# Mutating a nanobody against a Gaiavirus minor tail protein

An exposed β-strand poses a mixed chemical problem for a binder: its backbone offers hydrogen bonds in a fixed geometry, while its side chains present charged and nonpolar groups side by side. The site studied here, on the minor tail protein of Gaiavirus, had such a strand flanked by helices. The binder was a nanobody of 125 residues.

Target sequence, possibly one domain of the protein: MRTRTLEVIAPITPDMEVDVLRWLNRESFEIMAEDRGLMVIDYIETELDPKTISRESRELMPDARWVEFKVVCKYQPEIEELLNQHLGRQDD

Starting nanobody: EVQLVESGGGLVEAGGSLRLSCVASGLTSSTYDMAWFRQVPGQEREFVSHISAGGTLIYYADSVKGRFTISRDNAKNAMYLQMNELKPDDTAVYYCAARKGTLLIYKDELFYDFWGQGTQVTVSS

Computed backbone of the complex, before any changes:
Amino acid sequence: MRTRTLEVIAPITPDMEVDVLRWLNRESFEIMAEDRGLMVIDYIETELDPKTISRESRELMPDARWVEFKVVCKYQPEIEELLNQHLGRQDD
Amino acid sequence: EVQLVESGGGLVEAGGSLRLSCVASGLTSSTYDMAWFRQVPGQEREFVSHISAGGTLIYYADSVKGRFTISRDNAKNAMYLQMNELKPDDTAVYYCAARKGTLLIYKDELFYDFWGQGTQVTVSS
Repeated sequence: MRTRTLEVIAPITPDMEVDVLRWLNRESFEIMAEDRGLMVIDYIETELDPKTISRESRELMPDARWVEFKVVCKYQPEIEELLNQHLGRQDD
Repeated sequence: EVQLVESGGGLVEAGGSLRLSCVASGLTSSTYDMAWFRQVPGQEREFVSHISAGGTLIYYADSVKGRFTISRDNAKNAMYLQMNELKPDDTAVYYCAARKGTLLIYKDELFYDFWGQGTQVTVSS
């Protein structure tokens, strides 16, 4: 089994928080990952320091908190070729 | 048919600058999020930078923050990466990537549906 971490950052404003979190949760990421042959083994939400976000983005959404979602997955090595084909990688 | 074509790569001495371009066809770039990734042979493709469809949500990997600037010109269906203060560690094939736009920043290559062929950047010491 090999491990892969999928990473997404979302701005979450107070007026959209309920709607955003309905779709950004462990179950939703599990569905997306399983469609690609990945099994979720850990799910981590981390609120980011606004200083790590570009000034332009912070100015556009000054009342947003920024959350990084890390979805830790495992998969069988046999699907590595399928993942590479999906990504359009140039294999040697 | 969607095509992304990178250009602007080359050989440059450390401390130098390059500007990469990615021109899209077969999609309307204003509805697509776009990103730059880079890859050294034998290594995984590494996230470099993300820019949203509207050009307003921008994010950089820590290794390039402050040195690289991503931008886009939706009238030209193009995305750019201005690379300053280049280091030998920046040597890689640089790829542009695209996916239908959302308000999210996607740092993993699996989230992107369309890819260019890559352009080589080589930074000599």

All structures and outcomes were computed, and none was confirmed by experiment. Numbering runs sequentially along each chain and follows no antibody scheme.

In the starting model, the nanobody's CDR3 loop ran along the target strand from Arg4 to Ala10, while CDR2 lay near target Ile53 to Leu60. Each variant was made from, and compared with, the best design so far, called the parent.

## Asp108Asn

With Asp108Asn, the predicted direction of binding was upward. In CDR3, the aspartate had formed a salt bridge with target Arg4. Asparagine gave that up but hydrogen-bonded to the backbone of target Thr5 and Glu7, still touching Leu6. An amide can donate hydrogen bonds where a carboxylate cannot, which probably suited the exposed strand. This variant became the parent.

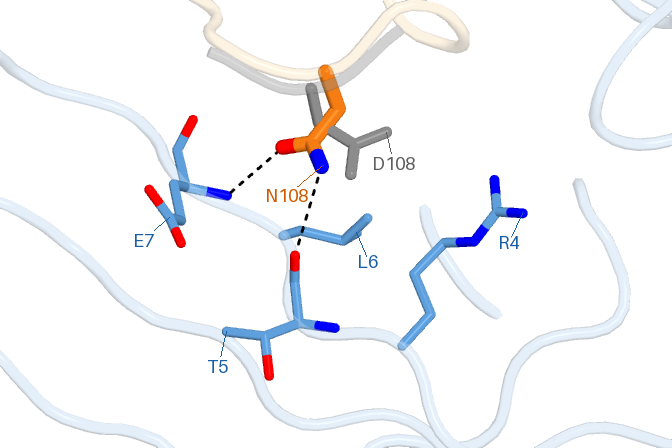
Asp108Asn beside target Arg4, Thr5, Leu6 and Glu7, with the old side chain in gray, the new one in orange and target residues in blue. In every panel, a dashed line is a polar contact in that particular model; a bond that most other predictions lack is treated as absent in the text.

## Ile105Val and Glu109Met

The predicted binding outlook for Ile105Val with Glu109Met was strongly negative. In the parent's CDR3, Ile105 rested against target Ile9 and paired with it backbone to backbone, while Glu109 formed a salt bridge with Arg4. The variant could not be placed reliably on the target, so neither mutation could be singled out. The parent was kept.

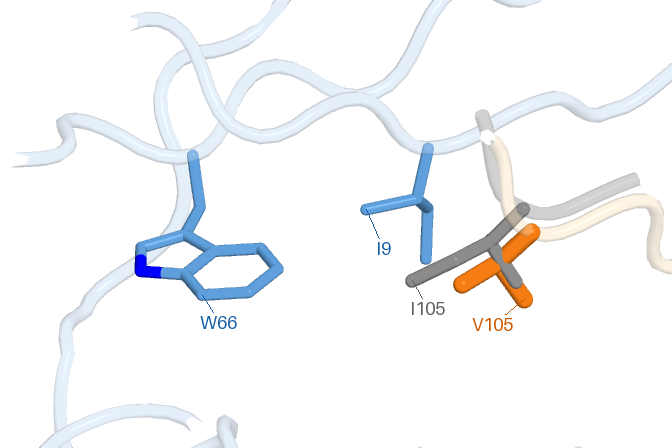
Ile105Val with target Ile9 and Trp66.

## Ile105Met and Asn108His

Given Ile105Met and Asn108His, the nanobody was predicted to bind far worse. Both positions had gripped the target strand, at Ile9 and at Thr5 to Glu7 respectively. A flexible chain and a bulkier ring may have disturbed that grip, but no trustworthy complex emerged to show how. Both were discarded.

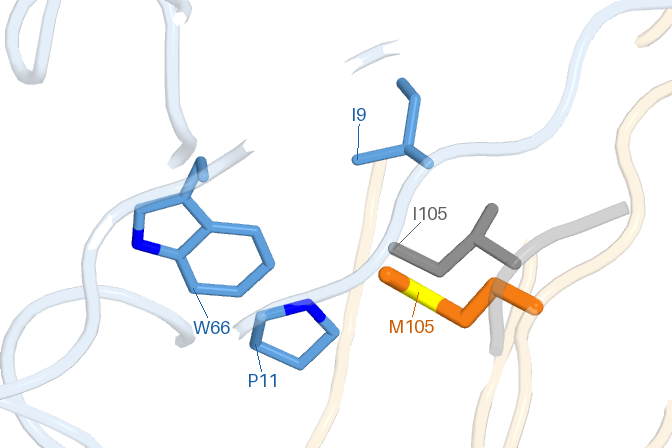
Ile105Met, with the variant laid onto the parent's pose, near target Ile9, Pro11 and Trp66.

## Phe111Leu

For Phe111Leu, predicted binding was lower. The CDR3 phenylalanine had spanned target Leu6, Val8 and Met32, whereas leucine reached only Met32. Binder Asn108 also lost its hydrogen bond to Glu7. Despite new contacts from binder Leu110 and Trp115, the smaller side chain apparently covered this nonpolar patch too poorly, and Phe111 stayed.

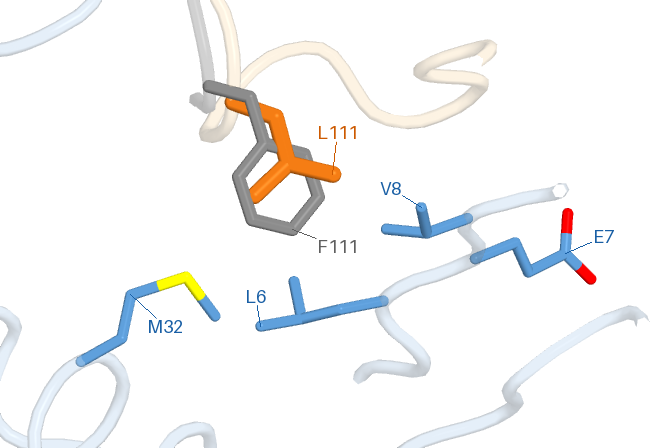
Phe111Leu with target Leu6, Glu7, Val8 and Met32.

## Ile58Leu

The Ile58Leu variant's predicted affinity stayed about level with the parent's. This CDR2 position engaged the target through backbone hydrogen bonds, which may explain why an isomeric side chain mattered little. The bond to target Ser57 survived, although the one to Ser54 did not. The mutation was not adopted.

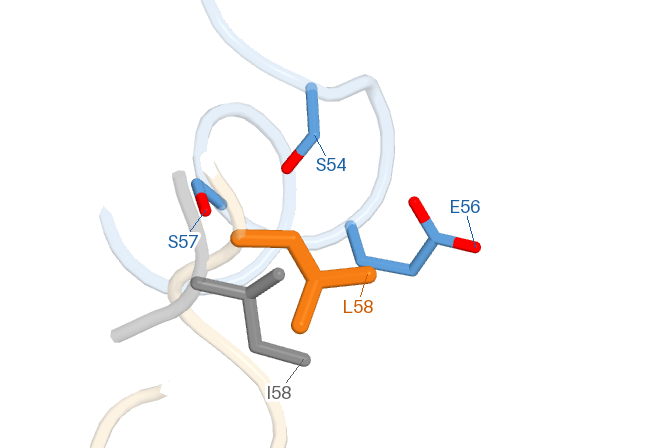
Ile58Leu with target Ser54, Glu56 and Ser57.

## Asp113Ala

For Asp113Ala, modelled binding deteriorated sharply. The CDR3 aspartate had only grazed target Arg89, yet the alanine variant had no dependable placement. So faint a contact did not explain the loss; an untested possibility was that Asp113 supported the loop's shape. It was retained.

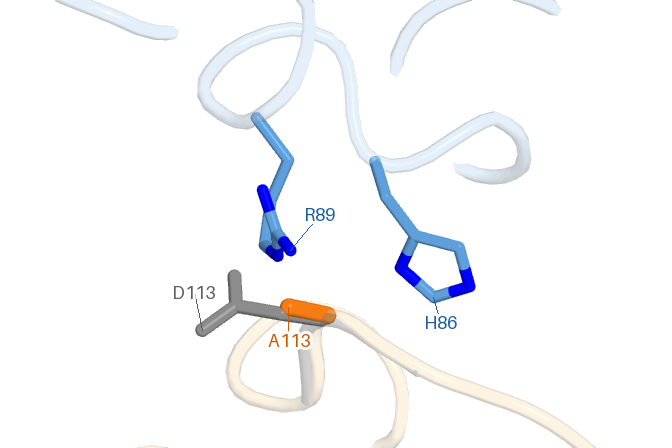
Asp113Ala, with the variant laid onto the parent's pose, near target His86 and Arg89.

## Ile58Leu and Tyr59Asn

Combining Ile58Leu with Tyr59Asn sent predicted binding steeply downward. In CDR2, Tyr59 had lain against target Ile9 and Ile53, but asparagine scarcely reached Ile9. Leu58 again bonded only to Ser57. In CDR3, Lys107 lost its salt bridge to target Glu68, and Asn108 its bond to Glu7. Since Ile58Leu alone had been about neutral, losing the aromatic ring was the likelier cause. The parent stood.

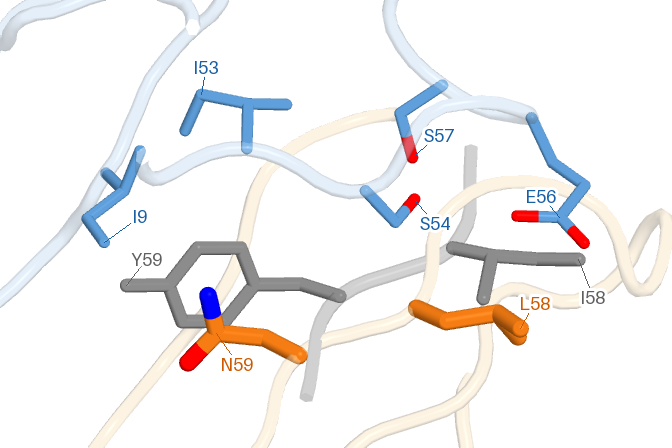
Ile58Leu and Tyr59Asn with target Ile9, Ile53, Ser54, Glu56 and Ser57.

## Tyr59Glu and Asp113Thr

The computed outlook for Tyr59Glu with Asp113Thr was strongly negative, and the docking arrangement was left uncertain. Glutamate would bring a charge to the target's nonpolar Ile9 and Ile53, while threonine removed one near Arg89. Either could have been responsible, and neither was kept.

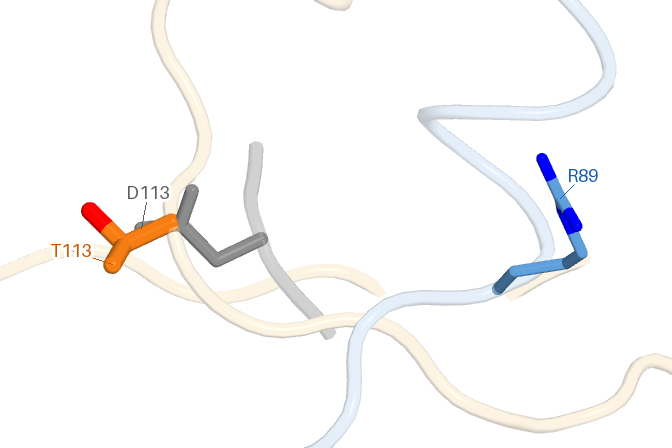
Asp113Thr with target Arg89.

## Ile105Met

Given Ile105Met alone, the nanobody was again expected to bind far worse, with no reliable bound position. This mutation was therefore enough for a large predicted loss without Asn108His. Isoleucine's branched side chain favors extended backbone and may have steadied the pairing with target Ile9 better than flexible methionine. Ile105 remained.

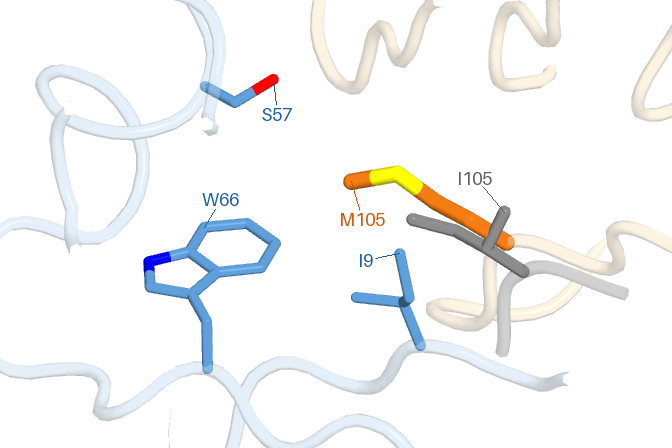
Ile105Met with target Ile9, Ser57 and Trp66.

## Tyr59Val

For Tyr59Val, predicted binding was much lower, and the modelled complex was too uncertain to read contacts from. Valine is nonpolar but probably too short to bridge target Ile9 and Ile53. Together with the asparagine and glutamate variants, this suggested that the ring's breadth mattered, so Tyr59 stayed.

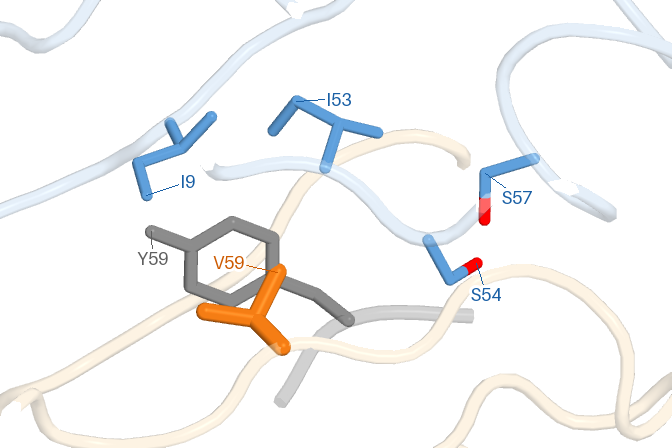
Tyr59Val with target Ile9, Ile53, Ser54 and Ser57.

## Leu104Phe

The Leu104Phe variant's predicted affinity rose above the parent's. The CDR3 leucine had touched target Val8, Ala10 and Leu24. Phenylalanine kept Ala10 and Leu24 and, in place of Val8, reached Val20 on a helix. Binder Leu103 also met target Pro11, and Trp115 met Leu87. The larger ring probably filled the nonpolar space between strand and helix more fully. This variant became the parent.

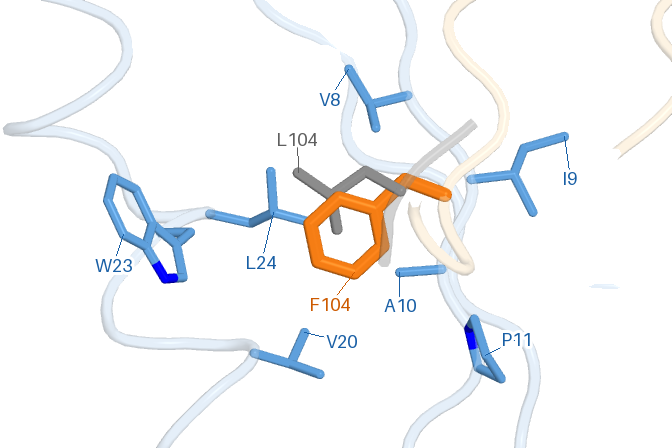
Leu104Phe with target Val8, Ile9, Ala10, Pro11, Val20, Trp23 and Leu24.

## Thr56Asp and Thr102Ser

With Thr56Asp and Thr102Ser, modelled binding improved. In CDR2, Asp56 kept a backbone hydrogen bond to target Ser57, lost the one to Ser54 and gained contact with Leu60. Binder Ile58 gained backbone bonds to both serines, and framework Lys65 bonded to the backbone of target Thr52. CDR3 position 102 had no lasting target contact before or after. CDR2 may have seated better, but the two mutations were not tested apart. Both passed into the new parent.

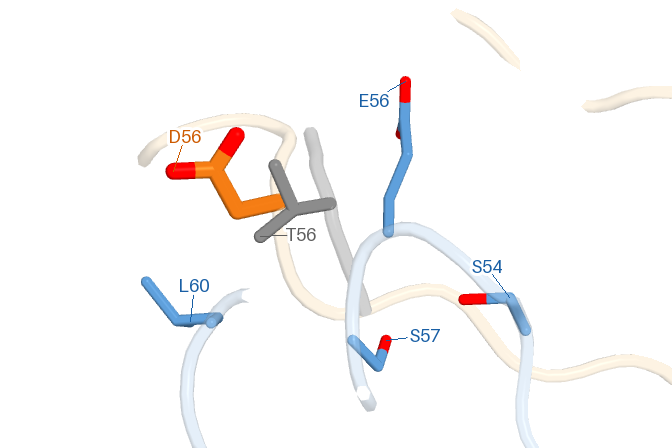
Thr56Asp with target Ser54, Glu56, Ser57 and Leu60.

## Asn108Phe

Asn108Phe moved predicted binding sharply downward. Phenylalanine leaned on target Arg4 and Leu6 but could not reproduce the amide's hydrogen bonds to the backbone of Thr5 and Glu7. Extra nonpolar surface seemed a poor substitute for those bonds, and Asn108 was retained.

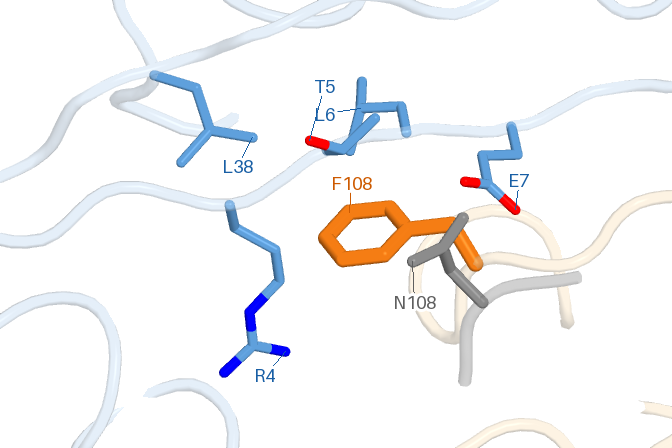
Asn108Phe with target Arg4, Thr5, Leu6, Glu7 and Leu38.

## Leu110Gln

The predicted outlook for Leu110Gln was strongly negative. The CDR3 leucine had nestled against target Leu6 and Arg36. Glutamine lay against Arg4 and Leu83 instead, and binder Glu109 lost contact with Leu87. A polar amide was probably ill suited to these leucine-rich surroundings, and the parent was kept.

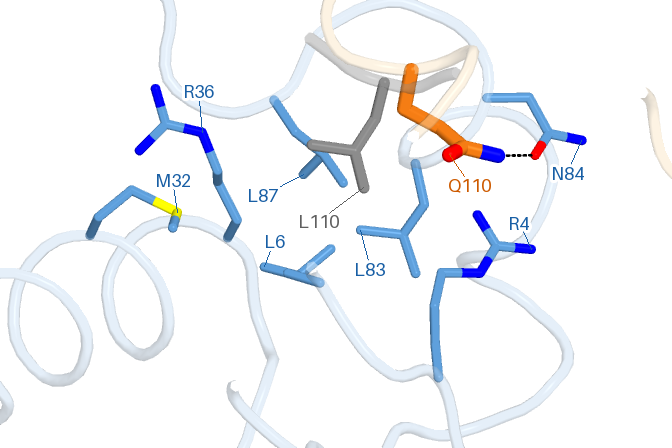
Leu110Gln with target Arg4, Leu6, Met32, Arg36, Leu83, Asn84 and Leu87.

## Phe104Met

Given Phe104Met, the nanobody was predicted to bind worse. In the current parent, the ring touched target Val8, Ala10, Val20, Trp23 and Leu24. Methionine lost Val20 and Trp23, leaving the same partners that leucine had originally had. This supported the inference that reaching the helix mattered, and Phe104 stayed.

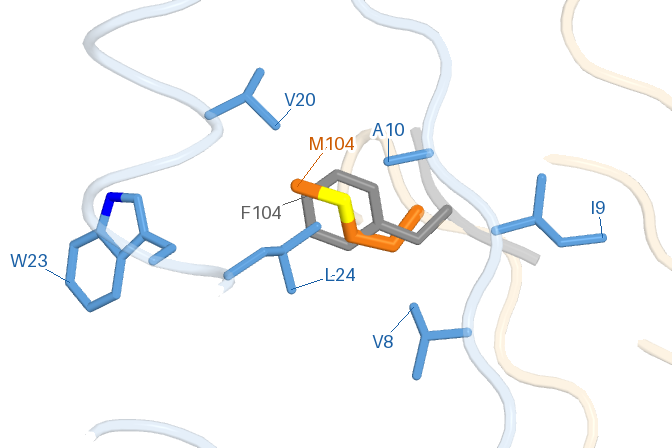
Phe104Met with target Val8, Ile9, Ala10, Val20, Trp23 and Leu24.

## Ile58Asn and Ile105Trp

For Ile58Asn with Ile105Trp, computed binding was lower. Tryptophan preserved the backbone pairing with target Ile9 and extended to Ile53, Ser57 and Trp66. However, binder Leu57 lost Trp66, Tyr59 lost Ile53, and Asn58 only brushed Ser57, without the former hydrogen bonds. The large ring may have displaced CDR2, although Ile58Asn could also have loosened it. Neither was carried forward.

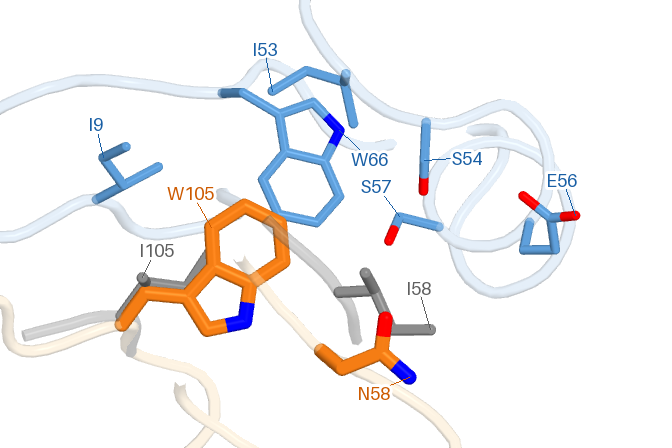
Ile105Trp and Ile58Asn with target Ile9, Ile53, Ser54, Glu56, Ser57 and Trp66.

## Ile105Leu and Asn108Asp

With Ile105Leu and Asn108Asp, predicted affinity sank far below the parent's. Leucine retained both kinds of contact with target Ile9. Aspartate recovered the Arg4 salt bridge but lost the bonds to Thr5 and Glu7, and binder Lys65 let go of Thr52. This agreed with the earlier preference for asparagine, though leucine may have shared responsibility. The parent was unchanged.

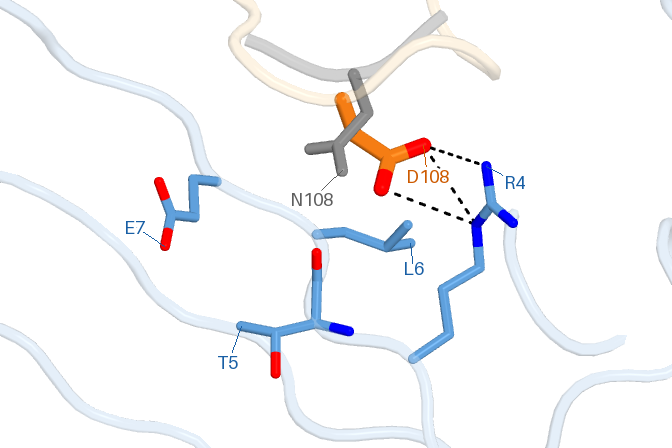
Asn108Asp with target Arg4, Thr5, Leu6 and Glu7.

## The resulting design

The best design carried Thr56Asp, Thr102Ser, Leu104Phe and Asp108Asn. It was predicted to bind far better than the starting nanobody, with moderate confidence in the modelled interface.

Final nanobody: EVQLVESGGGLVEAGGSLRLSCVASGLTSSTYDMAWFRQVPGQEREFVSHISAGGDLIYYADSVKGRFTISRDNAKNAMYLQMNELKPDDTAVYYCAARKGSLFIYKNELFYDFWGQGTQVTVSS

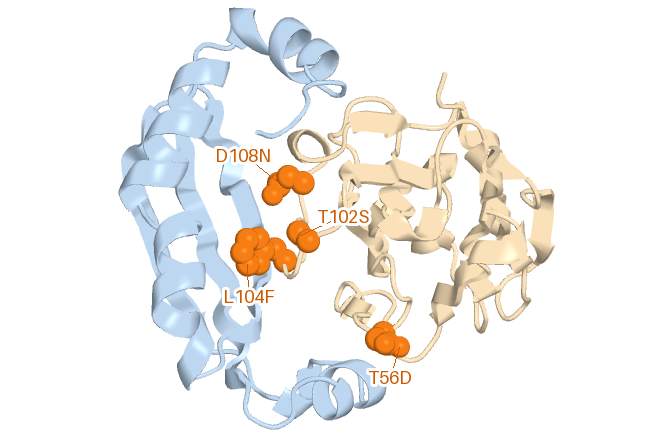
The whole final complex, with the target in pale blue, the binder in pale orange and the side chains that differ from the start as orange spheres.

## What this target wants from a binder

The predictions favored a CDR3 that satisfied the target strand's backbone. Binder Ile105 and Lys107 paired with target Ile9 and Glu7, and the lysine added salt bridges to Glu7 and Glu68. At binder position 108, a small neutral amide bonding to Thr5 and Glu7 did better than a carboxylate or a phenyl ring. At 105, every variant that replaced isoleucine fared worse, although only methionine was tested alone.

Around that pairing, the predictions favored broad nonpolar side chains on the binder: Phe104 reaching target Val20 and Trp23, Phe111 covering Leu6, Val8 and Met32, and Tyr59 bridging Ile9 and Ile53. CDR2 added backbone hydrogen bonds to target Ser54 and Ser57, tolerating leucine at 58, while Asp56 and Ser102 were supported only as a pair.

The models argued against shrinking those aromatic residues, making Leu110 polar, or trading the backbone bonds of Asn108 for a salt bridge. They also argued against replacing Asp113, whose predicted importance exceeded what its sparse contacts suggested.